User: Which surface does this nanobody cover on its target, a DUF2141 domain-containing protein from Cyclobacteriaceae?

Target: MFQLIFLLISLFSFQSNQASLELRIENAKNDQGLVRVLVFNQADGFPDKAGKAVRMANLSIKNKIAVITFDDLPPGNYAIAVFHDSSKSGKIRTNLVGFPLDRYGFSNNATGIMGPPSFEKAAFPITTGKNSITISMR

Starting nanobody: EVQLVESGGGLVQPGGSLRLSCAASDYASRVSAVGWYRQAPGKGREFVAAILRGGKLLYADSVKGRFTISRDNSKNTVYLQMNSLRAEDTAVYYCAALDRYNPFKRYWGQGTQVTVSS

Modelled complex:
Amino acid sequence: MFQLIFLLISLFSFQSNQASLELRIENAKNDQGLVRVLVFNQADGFPDKAGKAVRMANLSIKNKIAVITFDDLPPGNYAIAVFHDSSKSGKIRTNLVGFPLDRYGFSNNATGIMGPPSFEKAAFPITTGKNSITISMR
Amino acid sequence: EVQLVESGGGLVQPGGSLRLSCAASDYASRVSAVGWYRQAPGKGREFVAAILRGGKLLYADSVKGRFTISRDNSKNTVYLQMNSLRAEDTAVYYCAALDRYNPFKRYWGQGTQVTVSS
């Protein structure tokens, strides 16, 4: 009886307002380098200011796919930017006129015509419990 | 950092014309594209036109044939000639520039109001 009550209290404590997100990133160019991930919960700094991101990751690639689970996320709206850093430079490569040479993507597979999408177009809800999304890089 | 200053907005009757200007501070050669977005009340920003560093011109379907984008490199200025204006063109027009070295980085001007009303 006593240990059963303690277990229920412990389970209730773990349920308080936490979410997890499984992120699958597809269509890397190859398995060389890393996939760089920035996660934002606000428009300020999206998609490129690492100091404004709430989570960051550098992922190895297998079969052109990278996967990560982010734990302990407060529920809310999030947007994610990723790129395949093939040279491990920390920067997306561009050609002489400024077009990307590295593959990249955003949550909701959002696109912009001239530059990145808005936070609002890339935003998706995270709710208490398990969440999952897939980003297909281009 | 690139600074963008718009000018040329105003009030015009349907069928009229305006020319918007966007002057880029110091670093126009550091951008891969310069162009225009617009935002009507209660709507998101929508693409209007752009000129890419390589010279390619892009237009939204809603403005093709009426708007012309051009560039004067000697003045670091991009122009949007808006002809045959319609009430639907009423919006705040924002100059935008895309960073040449970070394609995730876009610069915005403060916006200039264009109002088309009879």

Model: It covers a largely hydrophobic patch made mostly of loops. The binder's framework, CDR1 and CDR2 gather around target Met114, while CDR2 also meets target Val97 and Phe99. CDR3 reaches target Ile92 and two strand residues, Tyr104 and Phe106. Numbering is sequential along each chain, not by an antibody scheme. Every structure and outcome here is a computed prediction, not a laboratory measurement.

User: In CDR2, Leu52 rests on target Phe99 and Gly54 grazes target Val97. Is Leu52→Phe + Gly54→Thr predicted to bind more tightly or more loosely?

Model: More tightly, by prediction, so this design becomes the baseline. Phe52 keeps the contact with target Phe99, and Thr54 settles against target Val97, though binder Ser32 eases off target Gly98. Aromatic pairing and added buried surface may both help, but their shares cannot be separated.

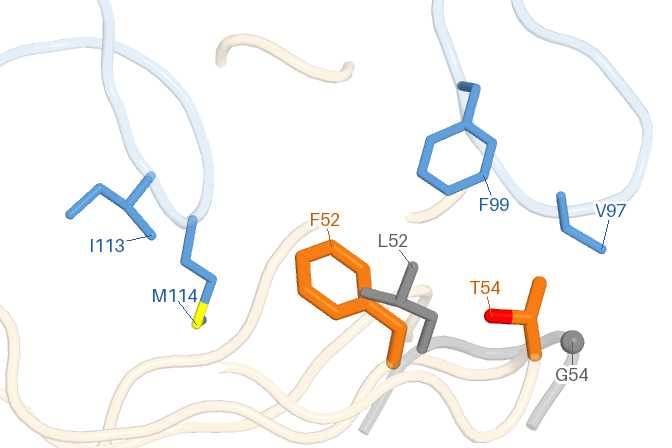
Leu52→Phe + Gly54→Thr beside target Val97, Phe99, Ile113 and Met114, with old side chains gray, new ones orange and target residues blue. Only one of the repeated predictions is pictured each time, with dashes for its possible hydrogen bonds; the text follows the consensus of the predictions, so the two can differ.

User: Ala96 in CDR3 only brushes target Met114. Is Ala96→Leu better, worse or a tie?

Model: Worse, as modelled. Leu96 presses against target Met114, whose backbone loses its hydrogen bond from binder Tyr37. The larger side chain may crowd the methionine, so alanine stays.

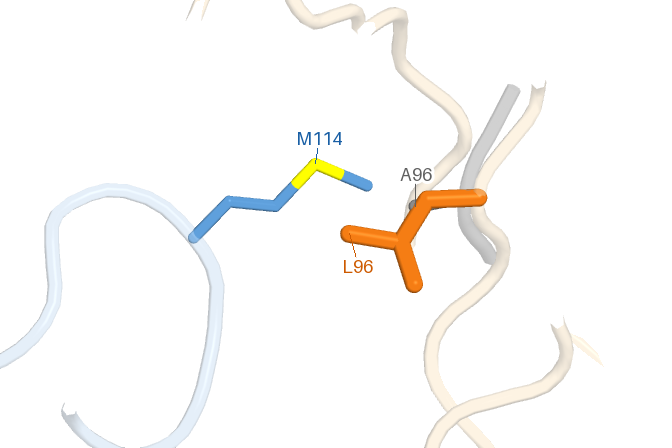
Ala96→Leu next to target Met114.

User: In CDR3, Arg100 hydrogen-bonds to target Thr94 and Leu96, Pro103 lies against target Ile92, Thr94 and Pro100, and Lys105 skims target Asp48. Does Arg100→Asn + Pro103→Arg + Lys105→Asn improve predicted binding?

Model: No, predicted binding declines sharply. Asn100 keeps the backbone bond to target Thr94 but loses the bond to Leu96. Arg103 hydrogen-bonds to target Tyr104 while giving up Ile92 and Thr94. That new bond may be a poor trade for proline's compact fit, though three changes blur the cause.

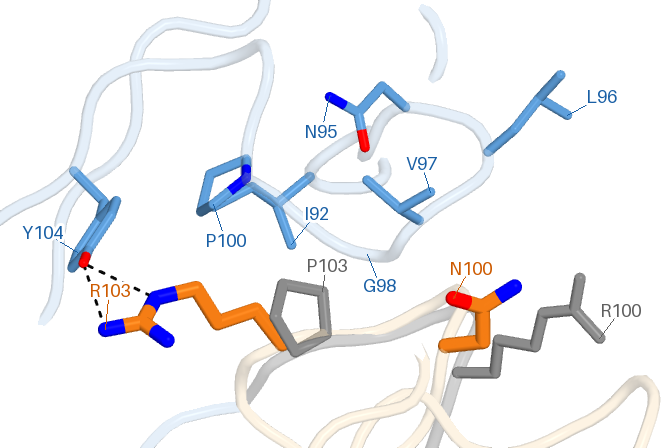
Pro103→Arg and Arg100→Asn among target Ile92, Leu96, Pro100 and Tyr104.

User: Would Ser32→Asp + Pro103→Ala strengthen the modelled grip? Ser32 in CDR1 lightly touches target Val97 and Gly98, and the proline sits on target Ile92, Thr94 and Pro100.

Model: No, it greatly weakens the modelled grip. Asp32 meets target Gly98, but Ala103 hardly reaches the proline's partners, and binder Phe47 and Leu98 lose their packing against target Met114. Alanine may be too small here, and a charge beside the nonpolar loop could add to the cost.

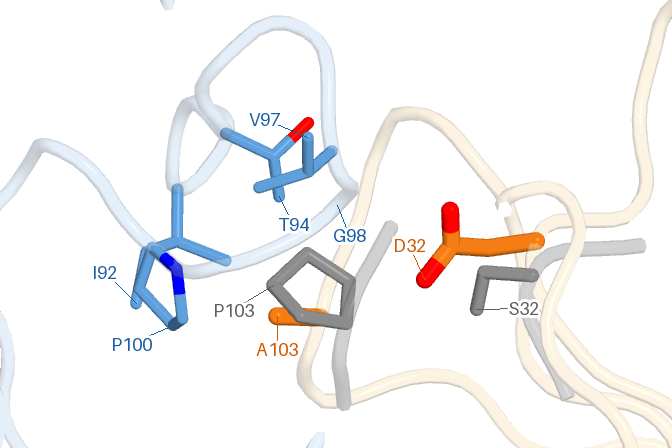
Ser32→Asp + Pro103→Ala with target Ile92, Thr94, Val97, Gly98 and Pro100.

User: Arg106 in CDR3 hydrogen-bonds to the backbone of target Met114 and Pro116. Does Arg106→Met weaken or strengthen the predicted grip?

Model: Neither, the predicted grip is essentially unchanged, and the baseline stays. Met106 lies against the same two residues, so nonpolar contact apparently makes up for the hydrogen bonds. Binder Tyr37 also loses its bond to target Met114, suggesting that this loss alone does not explain the Ala96→Leu result.

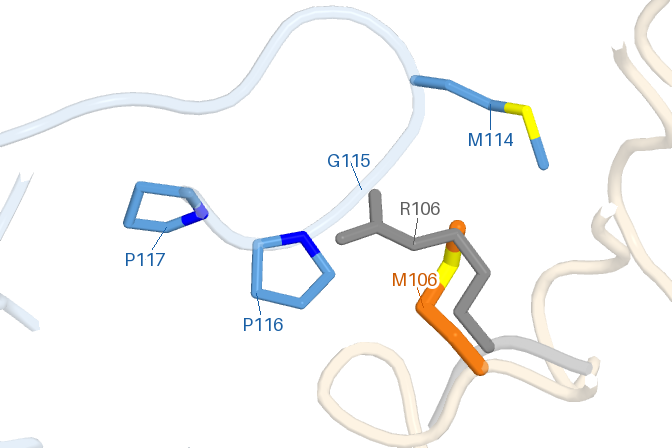
Arg106→Met along target Met114, Gly115, Pro116 and Pro117.

User: Gly35 in CDR1 grazes target Met114. In CDR3, Leu98 contacts target Met114 and Gly115, and Phe104 nestles among target Pro47, Ile92, Tyr104 and Phe106. Should I expect tighter or looser binding from Gly35→Leu + Leu98→Val + Phe104→Asn?

Model: Much looser binding is predicted. No reliable placement of the binder emerges, so there are no new contacts to read. Crowding at position 35 and the loss of hydrophobic surface in CDR3 are both plausible causes.

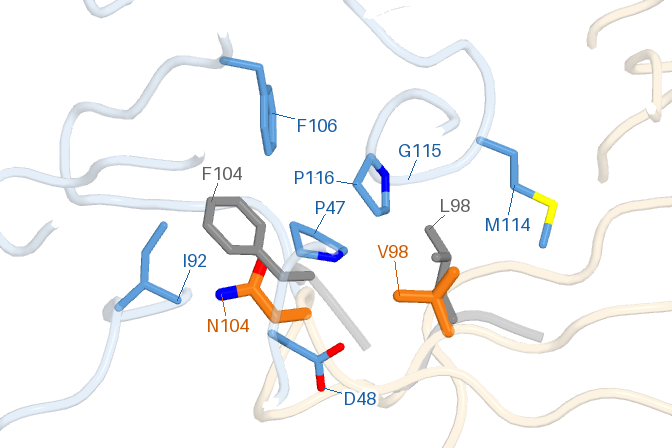
Phe104→Asn and Leu98→Val laid onto the baseline's pose, near target Pro47, Ile92, Phe106 and Met114.

User: Binder Phe52 leans on target Phe99, and binder Ala96 just reaches target Met114. Tag Phe52→Leu + Ala96→Leu as better, worse or tie.

Model: Far worse in the prediction, with the binding position left uncertain. Ala96→Leu alone costs less, which suggests that the aromatic ring at 52 helps hold this interface together.

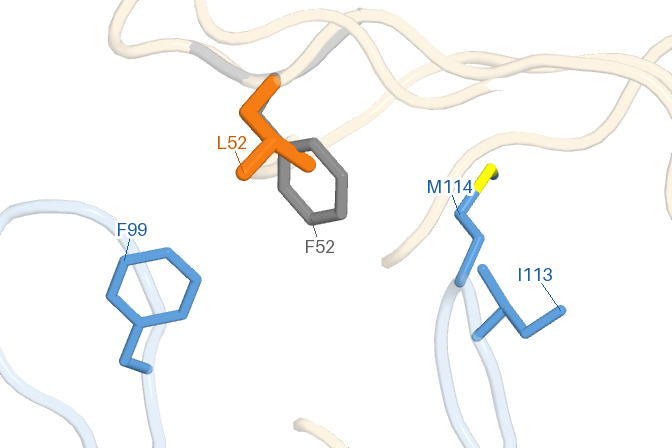
Phe52→Leu laid onto the baseline's pose, with target Phe99, Ile113 and Met114.

User: In CDR1, Ser32 skims target Val97 and Gly98, and Ala33 sits against target Met114. Tyr101 in CDR3 brushes target Ile92 and Thr94. Does Ser32→Arg + Ala33→Gly + Tyr101→Val improve computed binding?

Model: No, computed binding falls steeply. All three new residues make only glancing contact, and binder Arg100 loses its backbone bond to target Thr94. Removing alanine's methyl group may loosen the fit around target Met114, but no single mutation can be blamed.

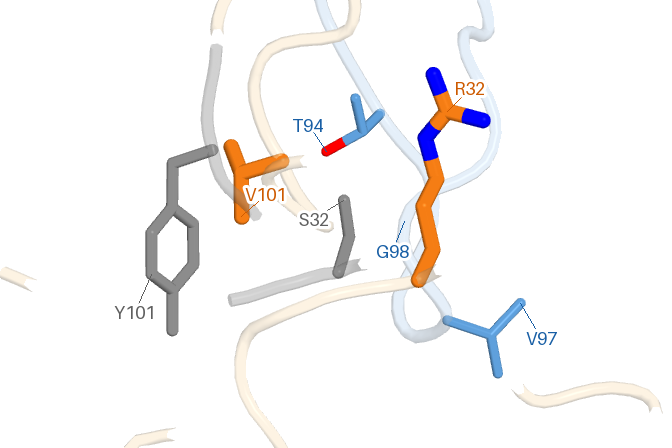
Ser32→Arg and Tyr101→Val beside target Thr94, Val97 and Gly98.

User: Would Ala97→Pro + Tyr101→Val strengthen the predicted hold? These CDR3 residues make faint contact, the alanine with target Met114 and the tyrosine with target Ile92 and Thr94.

Model: No, the predicted hold is much weaker, and the binder shifts. Pro97 has no lasting contact, Val101 meets target Gly98, and framework Gln39 replaces Phe47 against target Ile113 and Met114. Proline restricts the backbone and lacks an amide hydrogen, so it may distort the base of CDR3, although the valine could contribute.

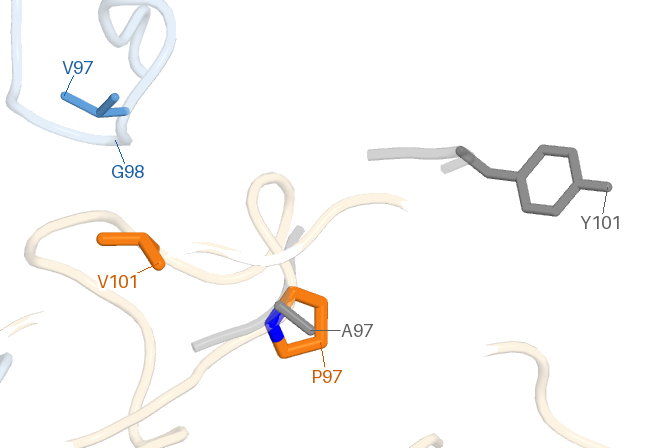
Ala97→Pro + Tyr101→Val near target Val97 and Gly98, with the old binder laid onto the new pose.

User: Binder Phe104 fits among target Pro47, Ile92, Tyr104 and Phe106. Does Phe104→Leu weaken or strengthen the modelled grip?

Model: It weakens the modelled grip. Leucine keeps three of those partners but loses target Pro47. Elsewhere, CDR2 lets go of target Val97 and binder Arg100 loses its bond to target Thr94, despite some new CDR3 packing. The site seems to need the ring's reach as well as its hydrophobicity.

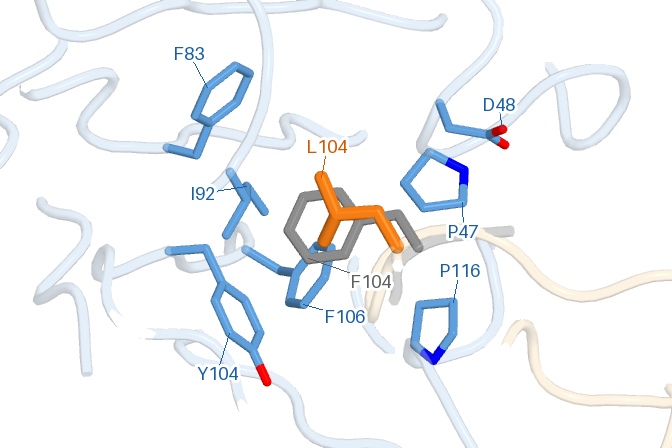
Phe104→Leu among target Pro47, Ile92, Tyr104 and Phe106.

User: Ala28 in CDR1 has no stable target contact, while binder Phe52 and Thr54 rest on target Phe99 and Val97. Is Ala28→Ile + Phe52→Leu + Thr54→Gly expected to bind more tightly or more loosely?

Model: It is expected to bind more loosely. None of the three new residues holds a steady contact. Since position 28 stays off the interface, undoing the two CDR2 mutations is the likelier cause.

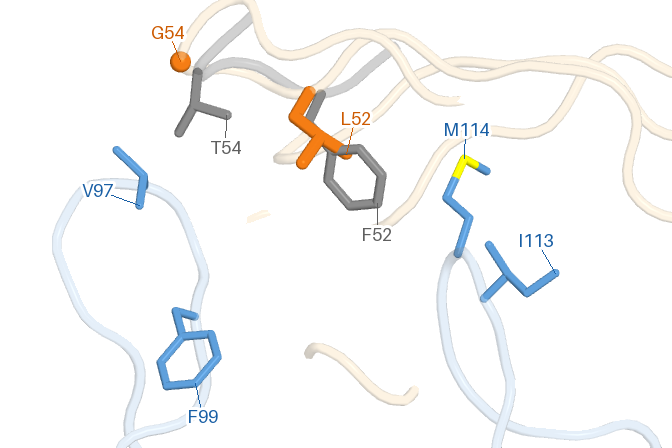
Phe52→Leu and Thr54→Gly with target Val97, Phe99, Ile113 and Met114.

User: Binder Pro103 touches target Ile92, Thr94 and Pro100. Is Pro103→Lys on its own better, worse or a tie?

Model: Far worse, as predicted. Lysine contacts target Pro100 and Tyr104 but leaves Ile92 and Thr94, much as arginine does. With long and short replacements all appearing in poor designs, proline's ring probably supplies both a snug fit and a fixed loop shape.

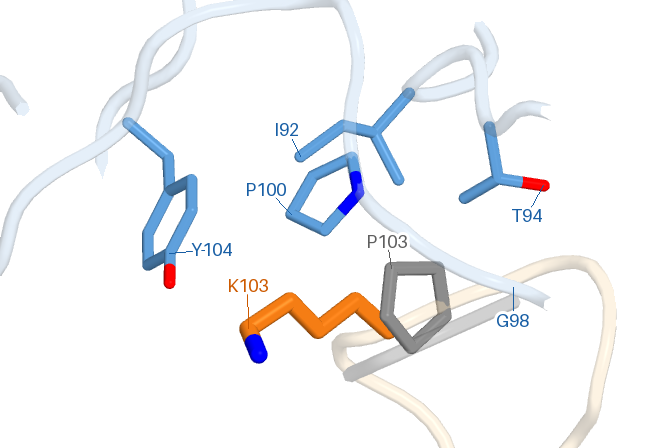
Pro103→Lys beside target Ile92, Thr94, Pro100 and Tyr104.

User: In CDR1, Ala33 lies against target Met114 and Gly35 just brushes it. Does Ala33→Leu + Gly35→Ala improve predicted binding?

Model: No, predicted binding drops a long way, and no dependable arrangement of the complex appears. Both mutations add bulk, so they may fill the space that the target's methionine needs.

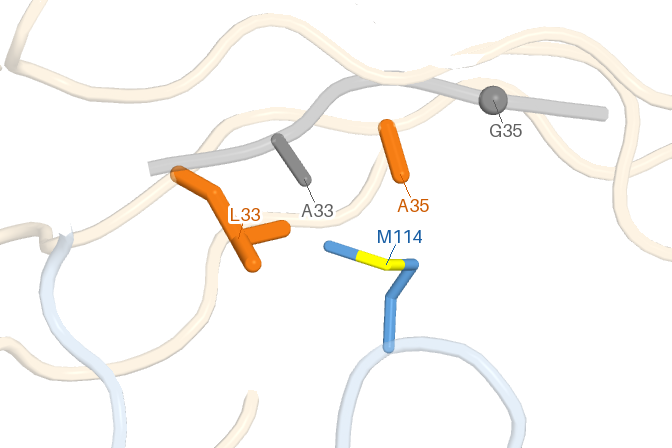
Ala33→Leu + Gly35→Ala around target Met114.

User: Binder Ser32 only grazes target Val97 and Gly98. Would Ser32→Gly strengthen the computed grip?

Model: No, the computed grip weakens. Gly32 makes no consistent contact, binder Arg53 leaves target Val97, and binder Leu98 leaves target Met114. The serine's own contacts explain little, though glycine's flexibility might unsettle neighbouring loops.

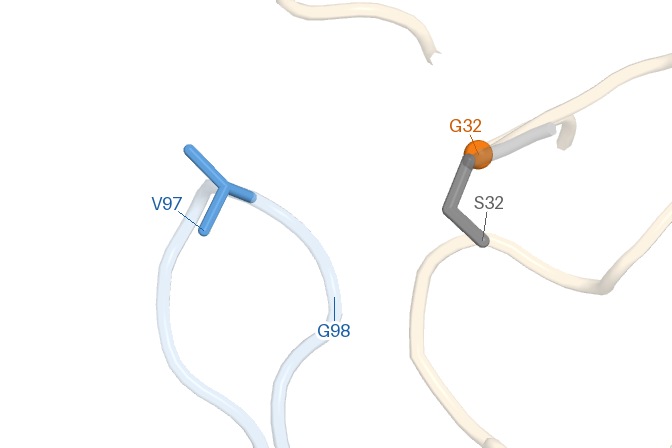
Ser32→Gly near target Val97 and Gly98.

User: Binder Phe52 sits against target Phe99. Does Phe52→Thr weaken or strengthen the predicted hold?

Model: It weakens the predicted hold severely, leaving no trustworthy pose. A short, polar side chain probably cannot cover the target's aromatic ring as phenylalanine does.

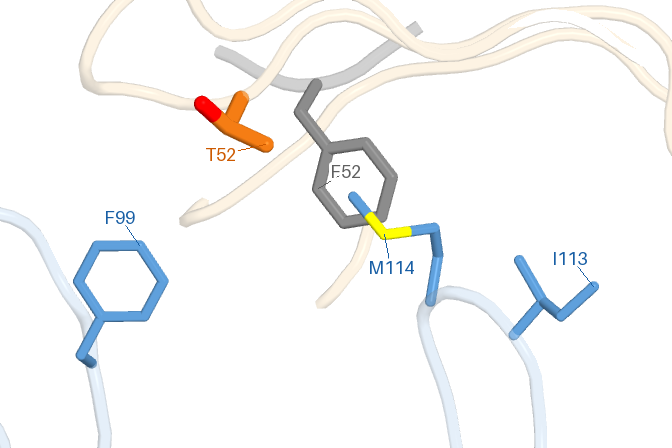
Phe52→Thr with target Phe99, Ile113 and Met114.

User: Binder Arg106 bonds to the backbone of target Met114 and Pro116. Is Arg106→Tyr predicted to bind more tightly or more loosely?

Model: More tightly, by prediction, and it becomes the baseline. Tyr106 lies across target Met114, Gly115 and Pro116 and hydrogen-bonds to the backbone of the last two. Binder Ser32 regains target Gly98, while binder Tyr37 loses its bond to target Met114. Arginine mainly offers hydrogen bonds here and methionine offers packing, so tyrosine probably gains by supplying both.

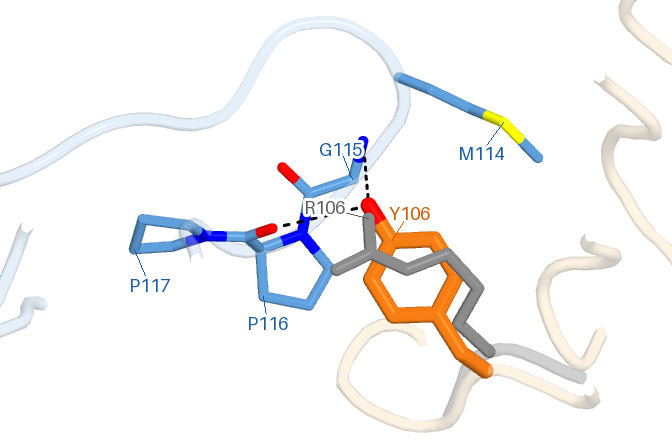
Arg106→Tyr along target Met114, Gly115, Pro116 and Pro117.

User: Val34 in CDR1 skims target Met114. In CDR2, Arg53 rests on target Val97 and Leu58 on target Ile113. Tag Val34→Met + Arg53→Leu + Leu58→Lys as better, worse or tie.

Model: Better, as modelled, and all three join the baseline. Lys58 keeps the packing against target Ile113 and adds a hydrogen bond to its backbone. Leu53 contacts target Val97, Met34 remains marginal, and binder Ala96 closes up to target Met114. The added bond and a nonpolar partner for the valine are plausible contributors, but neither is tested alone.

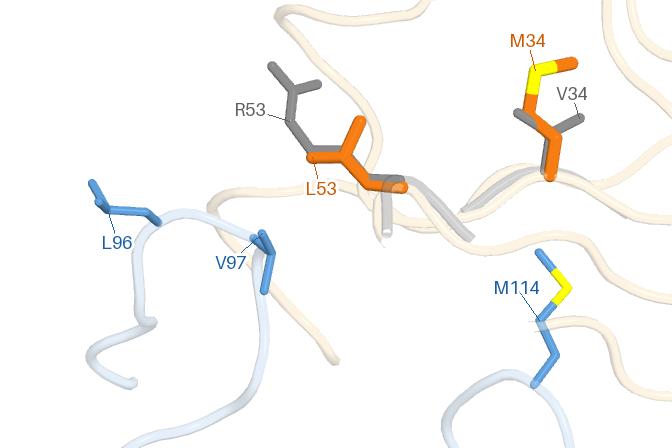
Arg53→Leu and Val34→Met with target Leu96, Val97 and Met114.

User: Binder Tyr101 lightly touches target Ile92 and Thr94. Does Tyr101→Thr improve predicted binding?

Model: No, predicted binding is on a par, so tyrosine stays. Threonine makes the same faint contacts, suggesting that the ring adds little here.

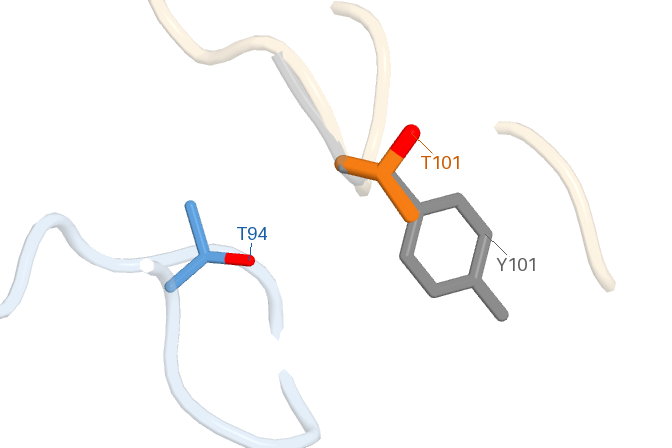
Tyr101→Thr beside target Thr94.

User: Which design is best overall?

Model: The one carrying Val34→Met + Leu52→Phe + Arg53→Leu + Gly54→Thr + Leu58→Lys + Arg106→Tyr. It is predicted to be far better than the start, with a confidently modelled interface.

Final nanobody: EVQLVESGGGLVQPGGSLRLSCAASDYASRVSAMGWYRQAPGKGREFVAAIFLTGKLKYADSVKGRFTISRDNSKNTVYLQMNSLRAEDTAVYYCAALDRYNPFKYYWGQGTQVTVSS

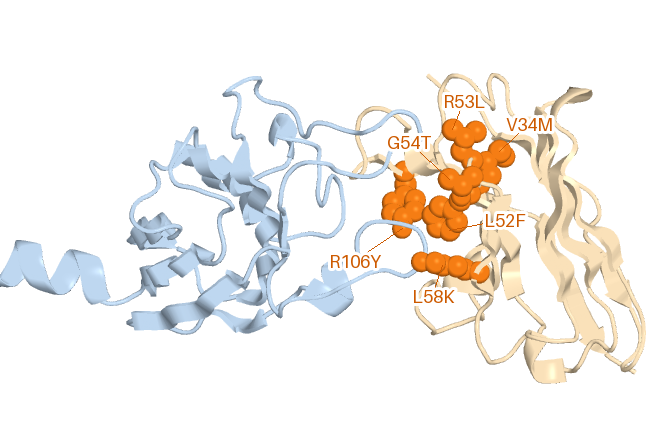
The whole final complex, with the target pale blue, the binder pale orange and side chains that differ from the start as orange spheres.

User: What does this target want from a binder?

Model: The predictions favor a roomy hydrophobic pocket for target Met114, with small binder residues at 33, 35, 50 and 96 and walls formed by Phe47, Phe52 and Leu98. In CDR2 they favor an aromatic ring at 52 against target Phe99. Binder Leu53 and Thr54 cover target Val97, and binder Lys58 bonds to the backbone of target Ile113, though these three are supported only in combinations.

In CDR3 they favor proline at 103 against target Ile92, Thr94 and Pro100, phenylalanine at 104 reaching target Pro47, and tyrosine at 106 to both cover and hydrogen-bond to target Gly115 and Pro116.

They disfavor added bulk in the methionine pocket, smaller side chains at binder positions 52 and 104, replacement of Pro103, glycine at 32 and possibly proline at 97.